# Mutating a minibinder against an MFS transporter

The starting design is an 85-residue minibinder that lays its first strand alongside a strand of its target, an MFS transporter from Betaproteobacteria (the sequence may be one domain of it).

Target: MSQRTDFAFLHTLRVRWAEVDLQKVVFNGHYLTYFDVAFTEYWRGTGLPGPLEQHAAGQELYARKATIEYHAPARFDDLIEVGVRCVRIGSSSMRFALAIFREAELLITGELVYVFAESATSTPQPVPAAWRQRLASIEKQPIEGLG

Starting design: SKRWRIDVYFIAPDAGNPPLPAAAAEAVRSLPRLRREEPGRVTVEQEGDRTIYLYDNPERRLAYLYLFDARGRLLMVAILREVPS

Binder Trp4, Ile6, Val8 and Phe10 form backbone hydrogen bonds with target Tyr70, Ile68, Ala66 and Arg64, respectively. From the next three strands, binder Glu45, Ile52 and Leu65 gather around Phe27 in a target helix.

All structures and binding effects here are computed, not measured. Each mutant alters the binder and is compared with the baseline, the best design so far.

## Phe10→His

Will Phe10→His let the modelled binder engage the target more strongly?

Result: No, it is predicted to engage far less strongly. Phe10, on the first strand, rests against target Ala63, Arg64 and Lys65. Histidine's smaller, more polar ring may suit that surface poorly, but the mutant cannot be placed reliably, so its contacts are unknown.

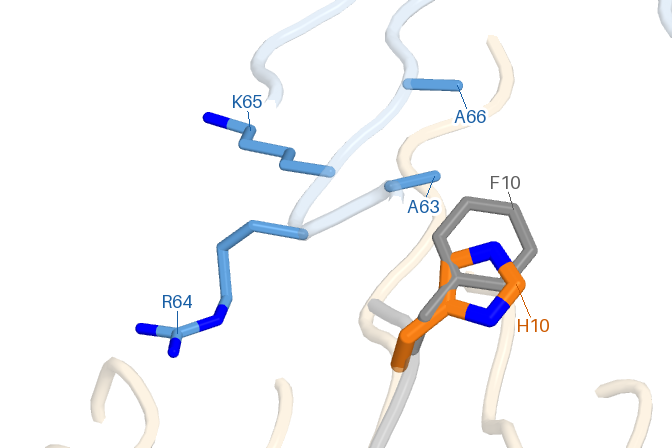
Phe10→His overlaid on the baseline's pose, with the old side chain gray, the new one orange and target Ala63, Arg64, Lys65 and Ala66 blue. The close-ups each come from a single predicted structure, whose polar contacts are dashed; only those that persist from model to model count as bonds in the text.

## Ile6→Tyr

Would the Ile6→Tyr mutant be expected to outcompete the baseline?

Result: Plausibly not; they look evenly matched in prediction. Tyrosine keeps the strand pairing with target Ile68 but loses isoleucine's packing against target Val26 and Tyr70, while binder Ile52 leaves target Phe27. Extra bulk apparently buys nothing.

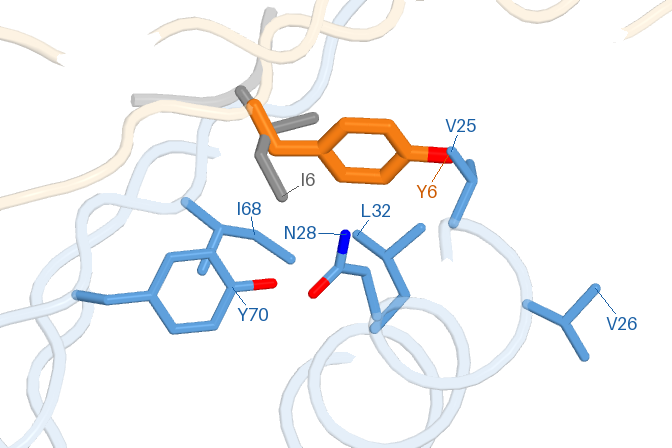
Ile6→Tyr among target Val26, Leu32, Ile68 and Tyr70.

## Ala15→Ser

Does Ala15→Ser strengthen predicted binding?

Result: No, computed binding stays about the same. This loop alanine grazes target Thr121 and Ser122, and serine adds a hydrogen bond to the latter. That bond may merely replace one with water.

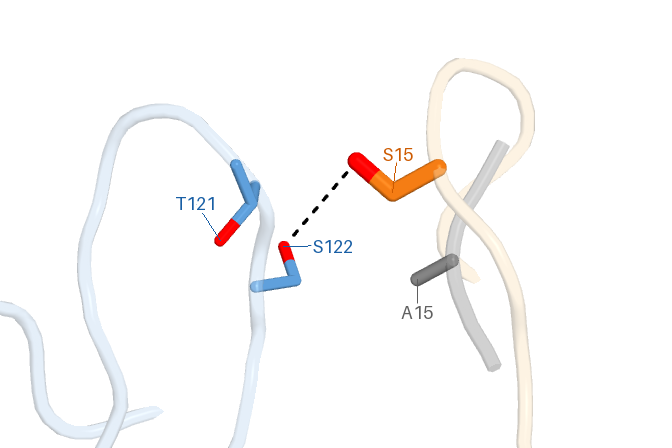
Ala15→Ser beside target Thr121 and Ser122.

## Trp4→Phe

Does the Trp4→Phe mutant enhance modelled binding?

Result: No, predicted binding is essentially unaltered. Phenylalanine preserves the contact with target Leu22 and the backbone bond to target Tyr70, and now leans on that tyrosine too. Either ring seems adequate.

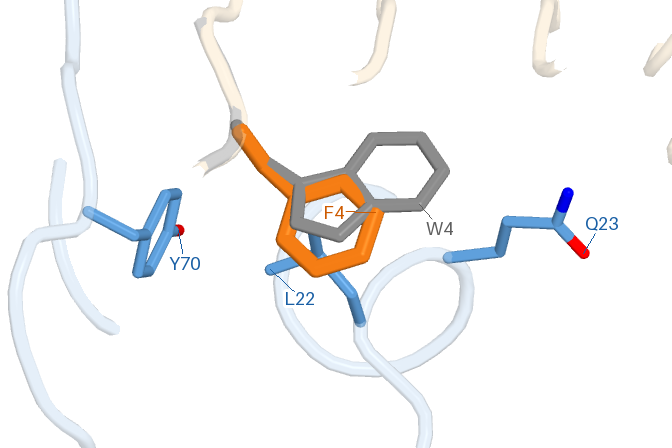
Trp4→Phe with target Leu22, Gln23 and Tyr70.

## Leu54→Val

Will Leu54→Val give a stronger predicted hold on the target?

Result: No, the modelled hold is about as strong. Leu54, on the third strand, has no lasting target contact, and the shorter valine only brushes target Gln23, so little seems at stake.

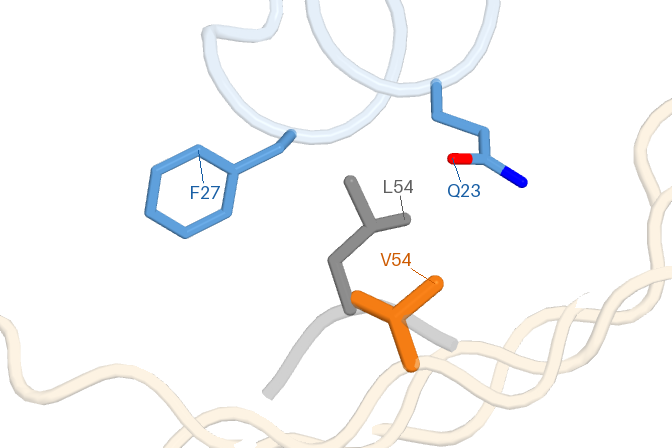
Leu54→Val near target Gln23 and Phe27.

## Glu45→Ile

Would the Glu45→Ile mutant be predicted to outcompete the baseline?

Result: Plausibly not; the two are computed to be about level. Glu45, on the second strand, lies against target Phe27. Isoleucine drops that contact, and binder Asp56 loses its hydrogen bond to target Gln23, suggesting that neither interaction contributes much here.

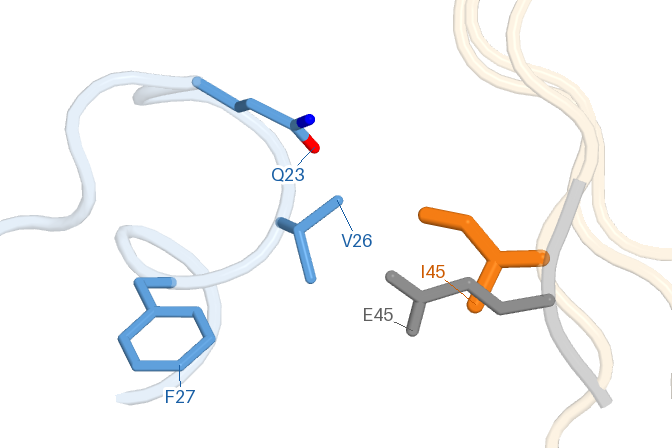
Glu45→Ile near target Gln23, Val26 and Phe27.

## Leu54→Glu

Does Leu54→Glu strengthen computed binding?

Result: No, predicted binding hardly moves. Where leucine has no steady partner, glutamate skims target Phe27, while binder Glu45 loses its contact with that ring. Position 54 appears peripheral enough to tolerate a charge.

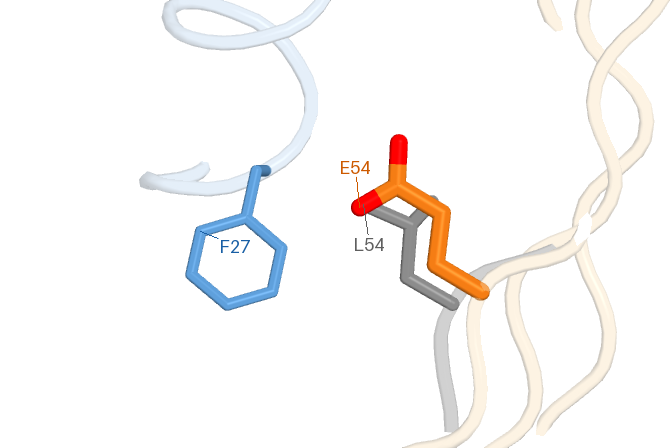
Leu54→Glu beside target Phe27.

## Glu45→Arg

Does the Glu45→Arg mutant enhance predicted binding?

Result: Yes, it enhances computed binding and becomes the baseline. Like glutamate, arginine lies against target Phe27, but it also hydrogen-bonds to target Asn28. Its long chain and hydrogen-donating tip probably let it serve both neighbours at once.

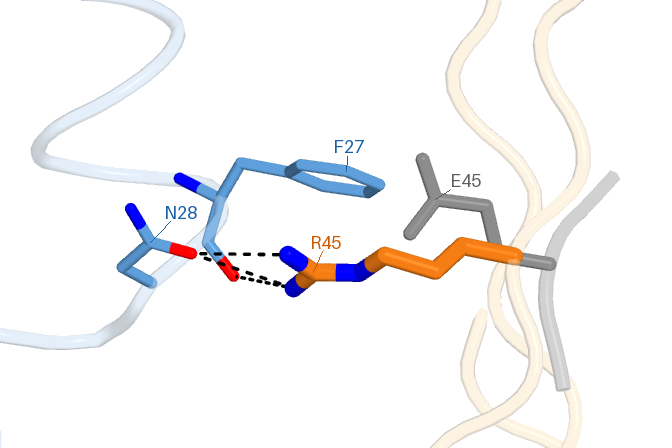
Glu45→Arg with target Phe27 and Asn28.

## Phe10→Ile

Will Phe10→Ile let the modelled binder engage more strongly?

Result: No, it is expected to engage less strongly. In this baseline, Phe10 spans target Ala63 through Ala66. Isoleucine retains only target Ala63 and loses the backbone bond to target Arg64, although binder Leu80 gains contact with target Val26. Since histidine also fares poorly, the site seems to prefer a broad, nonpolar ring.

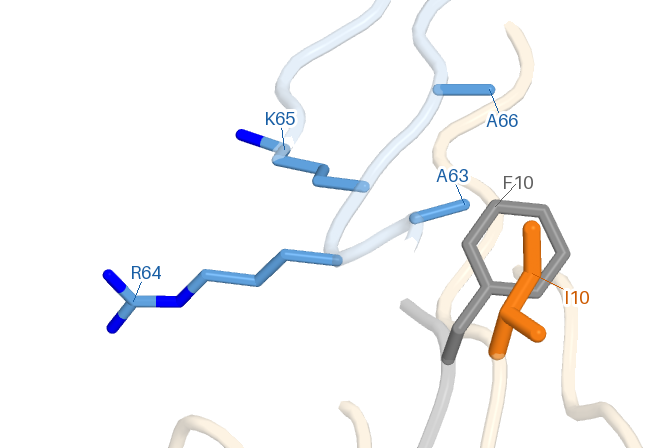
Phe10→Ile beside target Ala63, Arg64, Lys65 and Ala66.

## Tyr9→Gln

Would the Tyr9→Gln mutant be expected to outcompete the baseline?

Result: No, the prediction is that it would lose. Tyr9, on the first strand, rests on target Lys65, whereas glutamine only grazes that lysine and target Arg64. Binder Ile6 also leaves target Val26, and binder Arg5 no longer sits near the like-charged lysine. A ring probably covers lysine's hydrocarbon stem better than a flexible amide does.

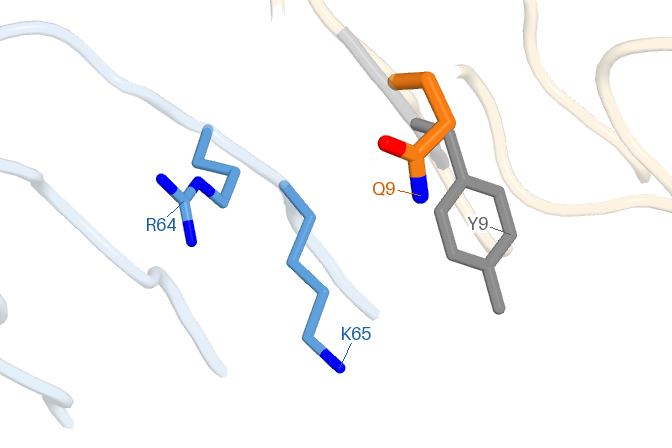
Tyr9→Gln with target Arg64 and Lys65.

## Ile6→Gln

Does Ile6→Gln strengthen modelled binding?

Result: Yes, it greatly strengthens predicted binding and joins Arg45 in the baseline. Glutamine keeps the contact with target Val26 and the backbone bond to target Ile68, which it now also packs against. Packing on target Tyr70 gives way to a hydrogen bond, a likely source of the gain because neither isoleucine nor tyrosine makes it. Elsewhere, binder Leu80 reaches target Val26, while contacts with target Thr67 and Gln23 lapse.

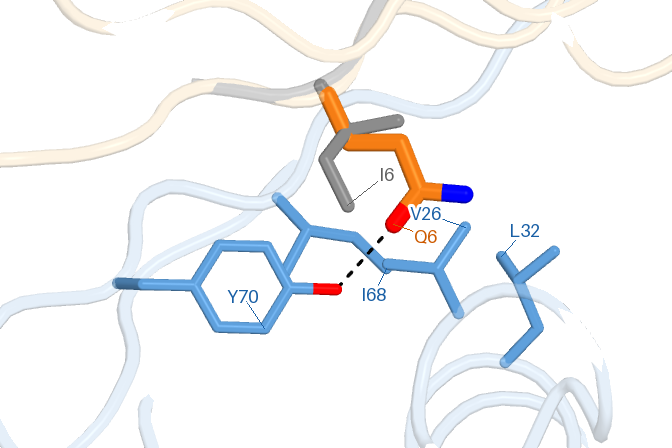
Ile6→Gln among target Val26, Leu32, Ile68 and Tyr70.

## Gln6→Thr

Does the Gln6→Thr mutant enhance computed binding?

Result: No, it sharply reduces predicted binding. Threonine keeps only the backbone bond to target Ile68, losing glutamine's packing and its hydrogen bond to target Tyr70. Binder Trp4 also leaves target Leu22, and binder Arg45 and Ile52 leave target Phe27. Polarity without glutamine's reach seems insufficient.

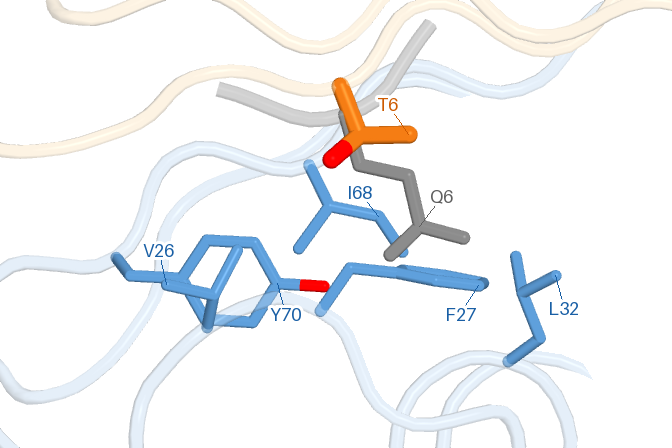
Gln6→Thr among target Val26, Phe27, Ile68 and Tyr70.

## Tyr9→Gln alongside Gln6

With binder Gln6 in place, will Tyr9→Gln make predicted engagement stronger?

Result: No, it is computed to be far weaker. Tyr9 still rests on target Lys65 in the baseline, but no dependable arrangement emerges for the mutant. Its contacts cannot be compared, though the outcome again suggests that the ring matters.

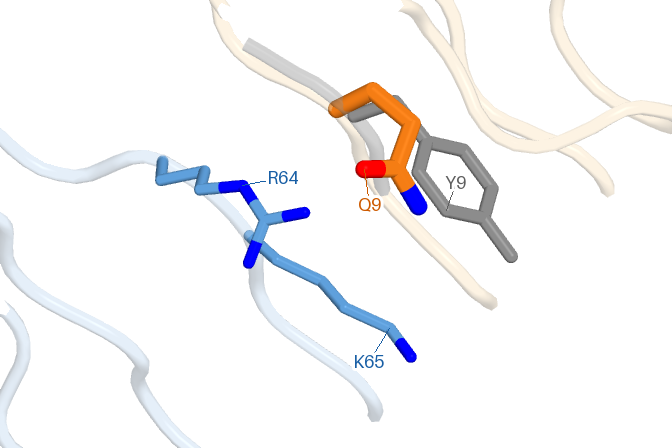
Tyr9→Gln near target Arg64 and Lys65.

## Arg45→Val

Would the Arg45→Val mutant be predicted to outcompete the baseline?

Result: No, it is expected to lose by a wide margin. Valine still touches target Phe27 but cannot offer arginine's hydrogen bond to target Asn28. Restored contacts with target Thr67 do not compensate. Glutamate and isoleucine lack that bond too, which supports its importance.

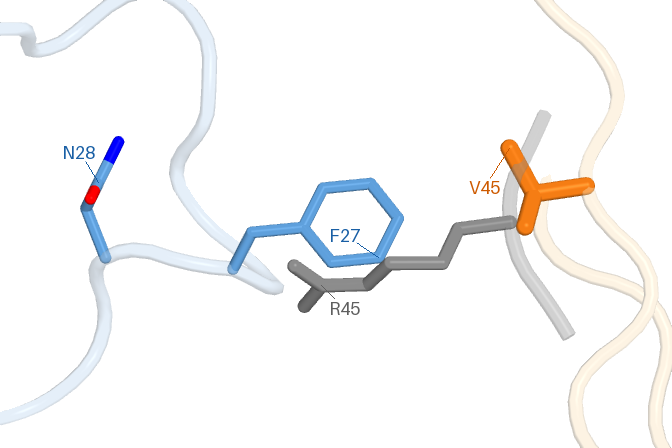
Arg45→Val with target Phe27 and Asn28.

## Tyr9→Phe

Does Tyr9→Phe strengthen predicted binding?

Result: No, modelled binding stays about the same. Phenylalanine rests on target Lys65 as tyrosine does, so the hydroxyl looks dispensable. Binder Arg3 loses its salt bridge to target Glu69 without evident cost.

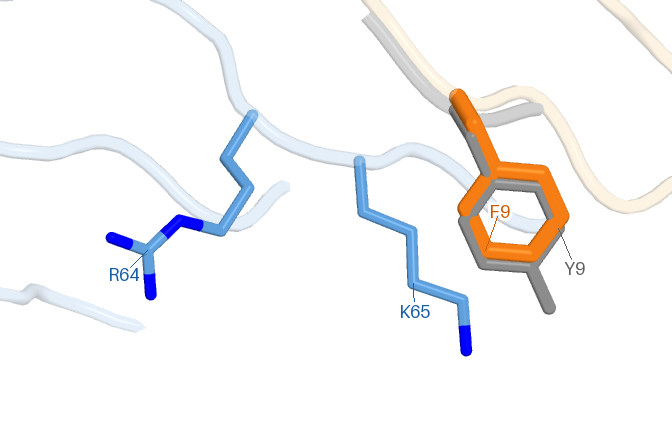
Tyr9→Phe beside target Arg64 and Lys65.

## Leu65→Trp

Does the Leu65→Trp mutant enhance modelled binding?

Result: No, it greatly reduces predicted binding. Binder Leu65, on the fourth strand, touches target Phe27, and tryptophan adds target Val26. Despite some gains elsewhere, binder Trp4, Gln6 and Arg45 lose their packing on target Leu22, Val26 and Phe27, respectively. The large ring probably crowds out more useful contacts.

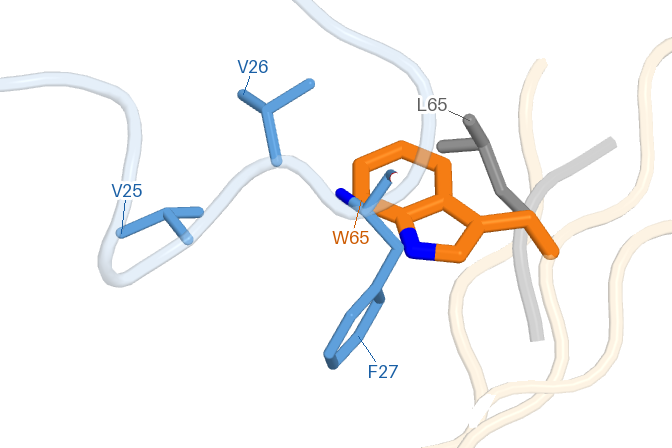
Leu65→Trp with target Val25, Val26 and Phe27.

## Val8→Trp

Will Val8→Trp let the modelled binder engage more strongly?

Result: No, predicted engagement is much weaker. Val8, on the first strand, fits against target Leu32 and Ala66. Tryptophan keeps both and adds target Phe27, but binder Trp4, Gln6 and Arg45 lose the same packing as with Leu65→Trp, even though Gln6 finds new contacts. Again, bulk seems to disturb the surrounding fit.

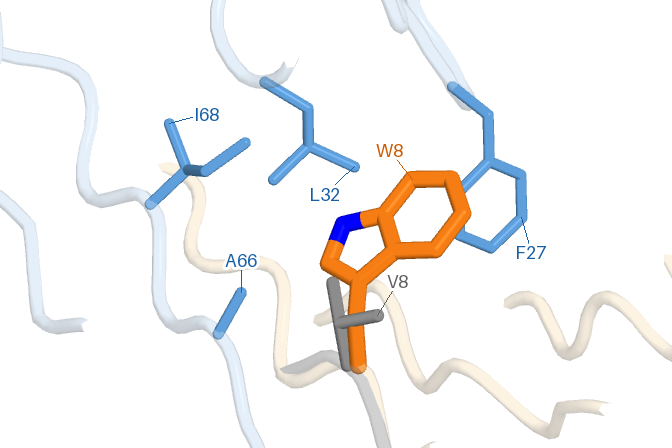
Val8→Trp among target Phe27, Leu32, Ala66 and Ile68.

## Asp14→Ser

Would the Asp14→Ser mutant be expected to outcompete the baseline?

Result: Plausibly not; they are predicted to be evenly matched. This loop aspartate has no persistent target contact, and serine only skims target Thr121 and Ser122. The charge appears to matter little here.

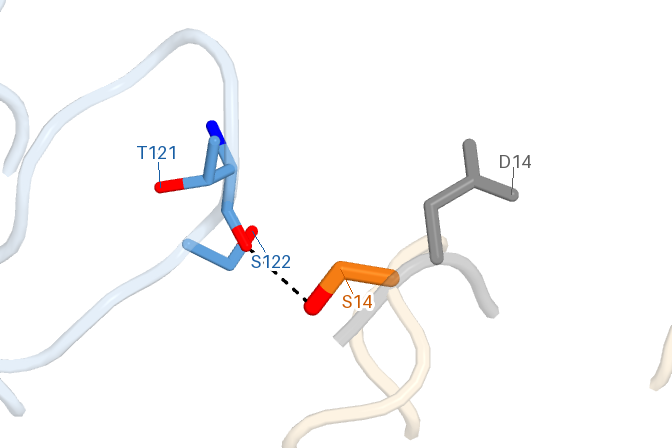
Asp14→Ser near target Thr121 and Ser122.

## Arg3→Ile

Does Arg3→Ile strengthen computed binding?

Result: Yes, it strengthens predicted binding and is carried forward. Early in the first strand, Arg3 forms a salt bridge with target Glu69 and touches target His71. Isoleucine simply packs against that glutamate, while binder Arg5 regains target Thr67. The contacts alone do not explain the gain; isoleucine's preference for strands may help.

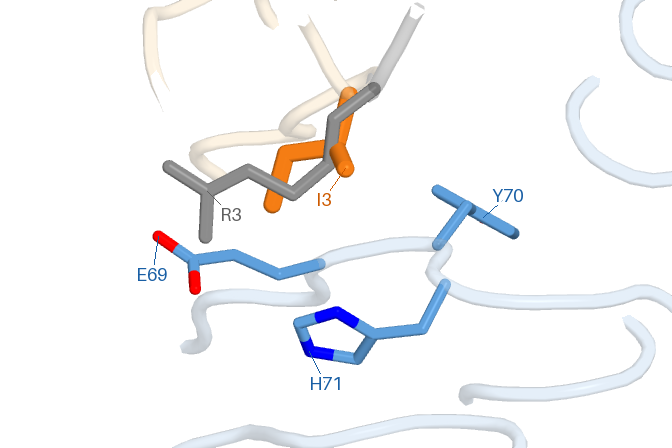
Arg3→Ile beside target Glu69, Tyr70 and His71.

## What this target wants from a binder

The best design combines Arg3→Ile, Ile6→Gln and Glu45→Arg, and is predicted to bind far better than the start.

Final design: SKIWRQDVYFIAPDAGNPPLPAAAAEAVRSLPRLRREEPGRVTVRQEGDRTIYLYDNPERRLAYLYLFDARGRLLMVAILREVPS

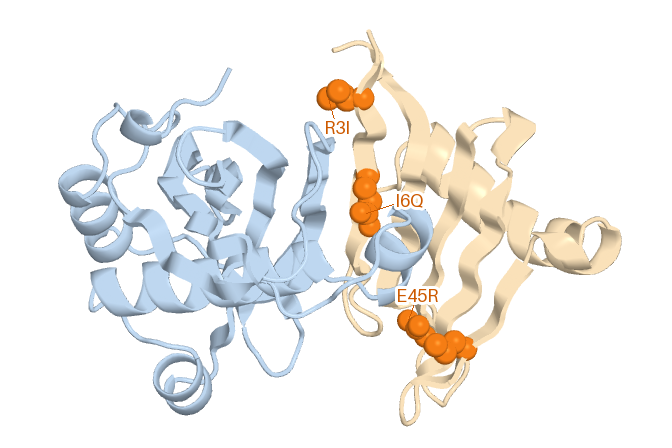
The final complex, with the target pale blue, the binder pale orange and the side chains that differ from the start as orange spheres.

The predictions favor a first strand paired with the target's backbone through binder positions 4, 6, 8 and 10. Along it, they favor isoleucine over arginine at 3, tryptophan or phenylalanine at 4, and compact valine at 8. They also prefer tyrosine or phenylalanine at 9, against target Lys65, and phenylalanine at 10.

Two positions appear to reward long polar side chains that both pack and hydrogen-bond. Binder Gln6 rests on target Val26 and Ile68 while bonding to target Tyr70, and binder Arg45 lies on target Phe27 while bonding to target Asn28. Binder Thr43, Ile52, Leu54 and Leu65 complete the packing around target Phe27.

The predictions argue against shortening binder Gln6 or Arg45, removing the rings at 9 and 10, placing histidine at 10, or fitting tryptophan into 8 or 65. The mutations tried at binder positions 14, 15 and 54 make little computed difference.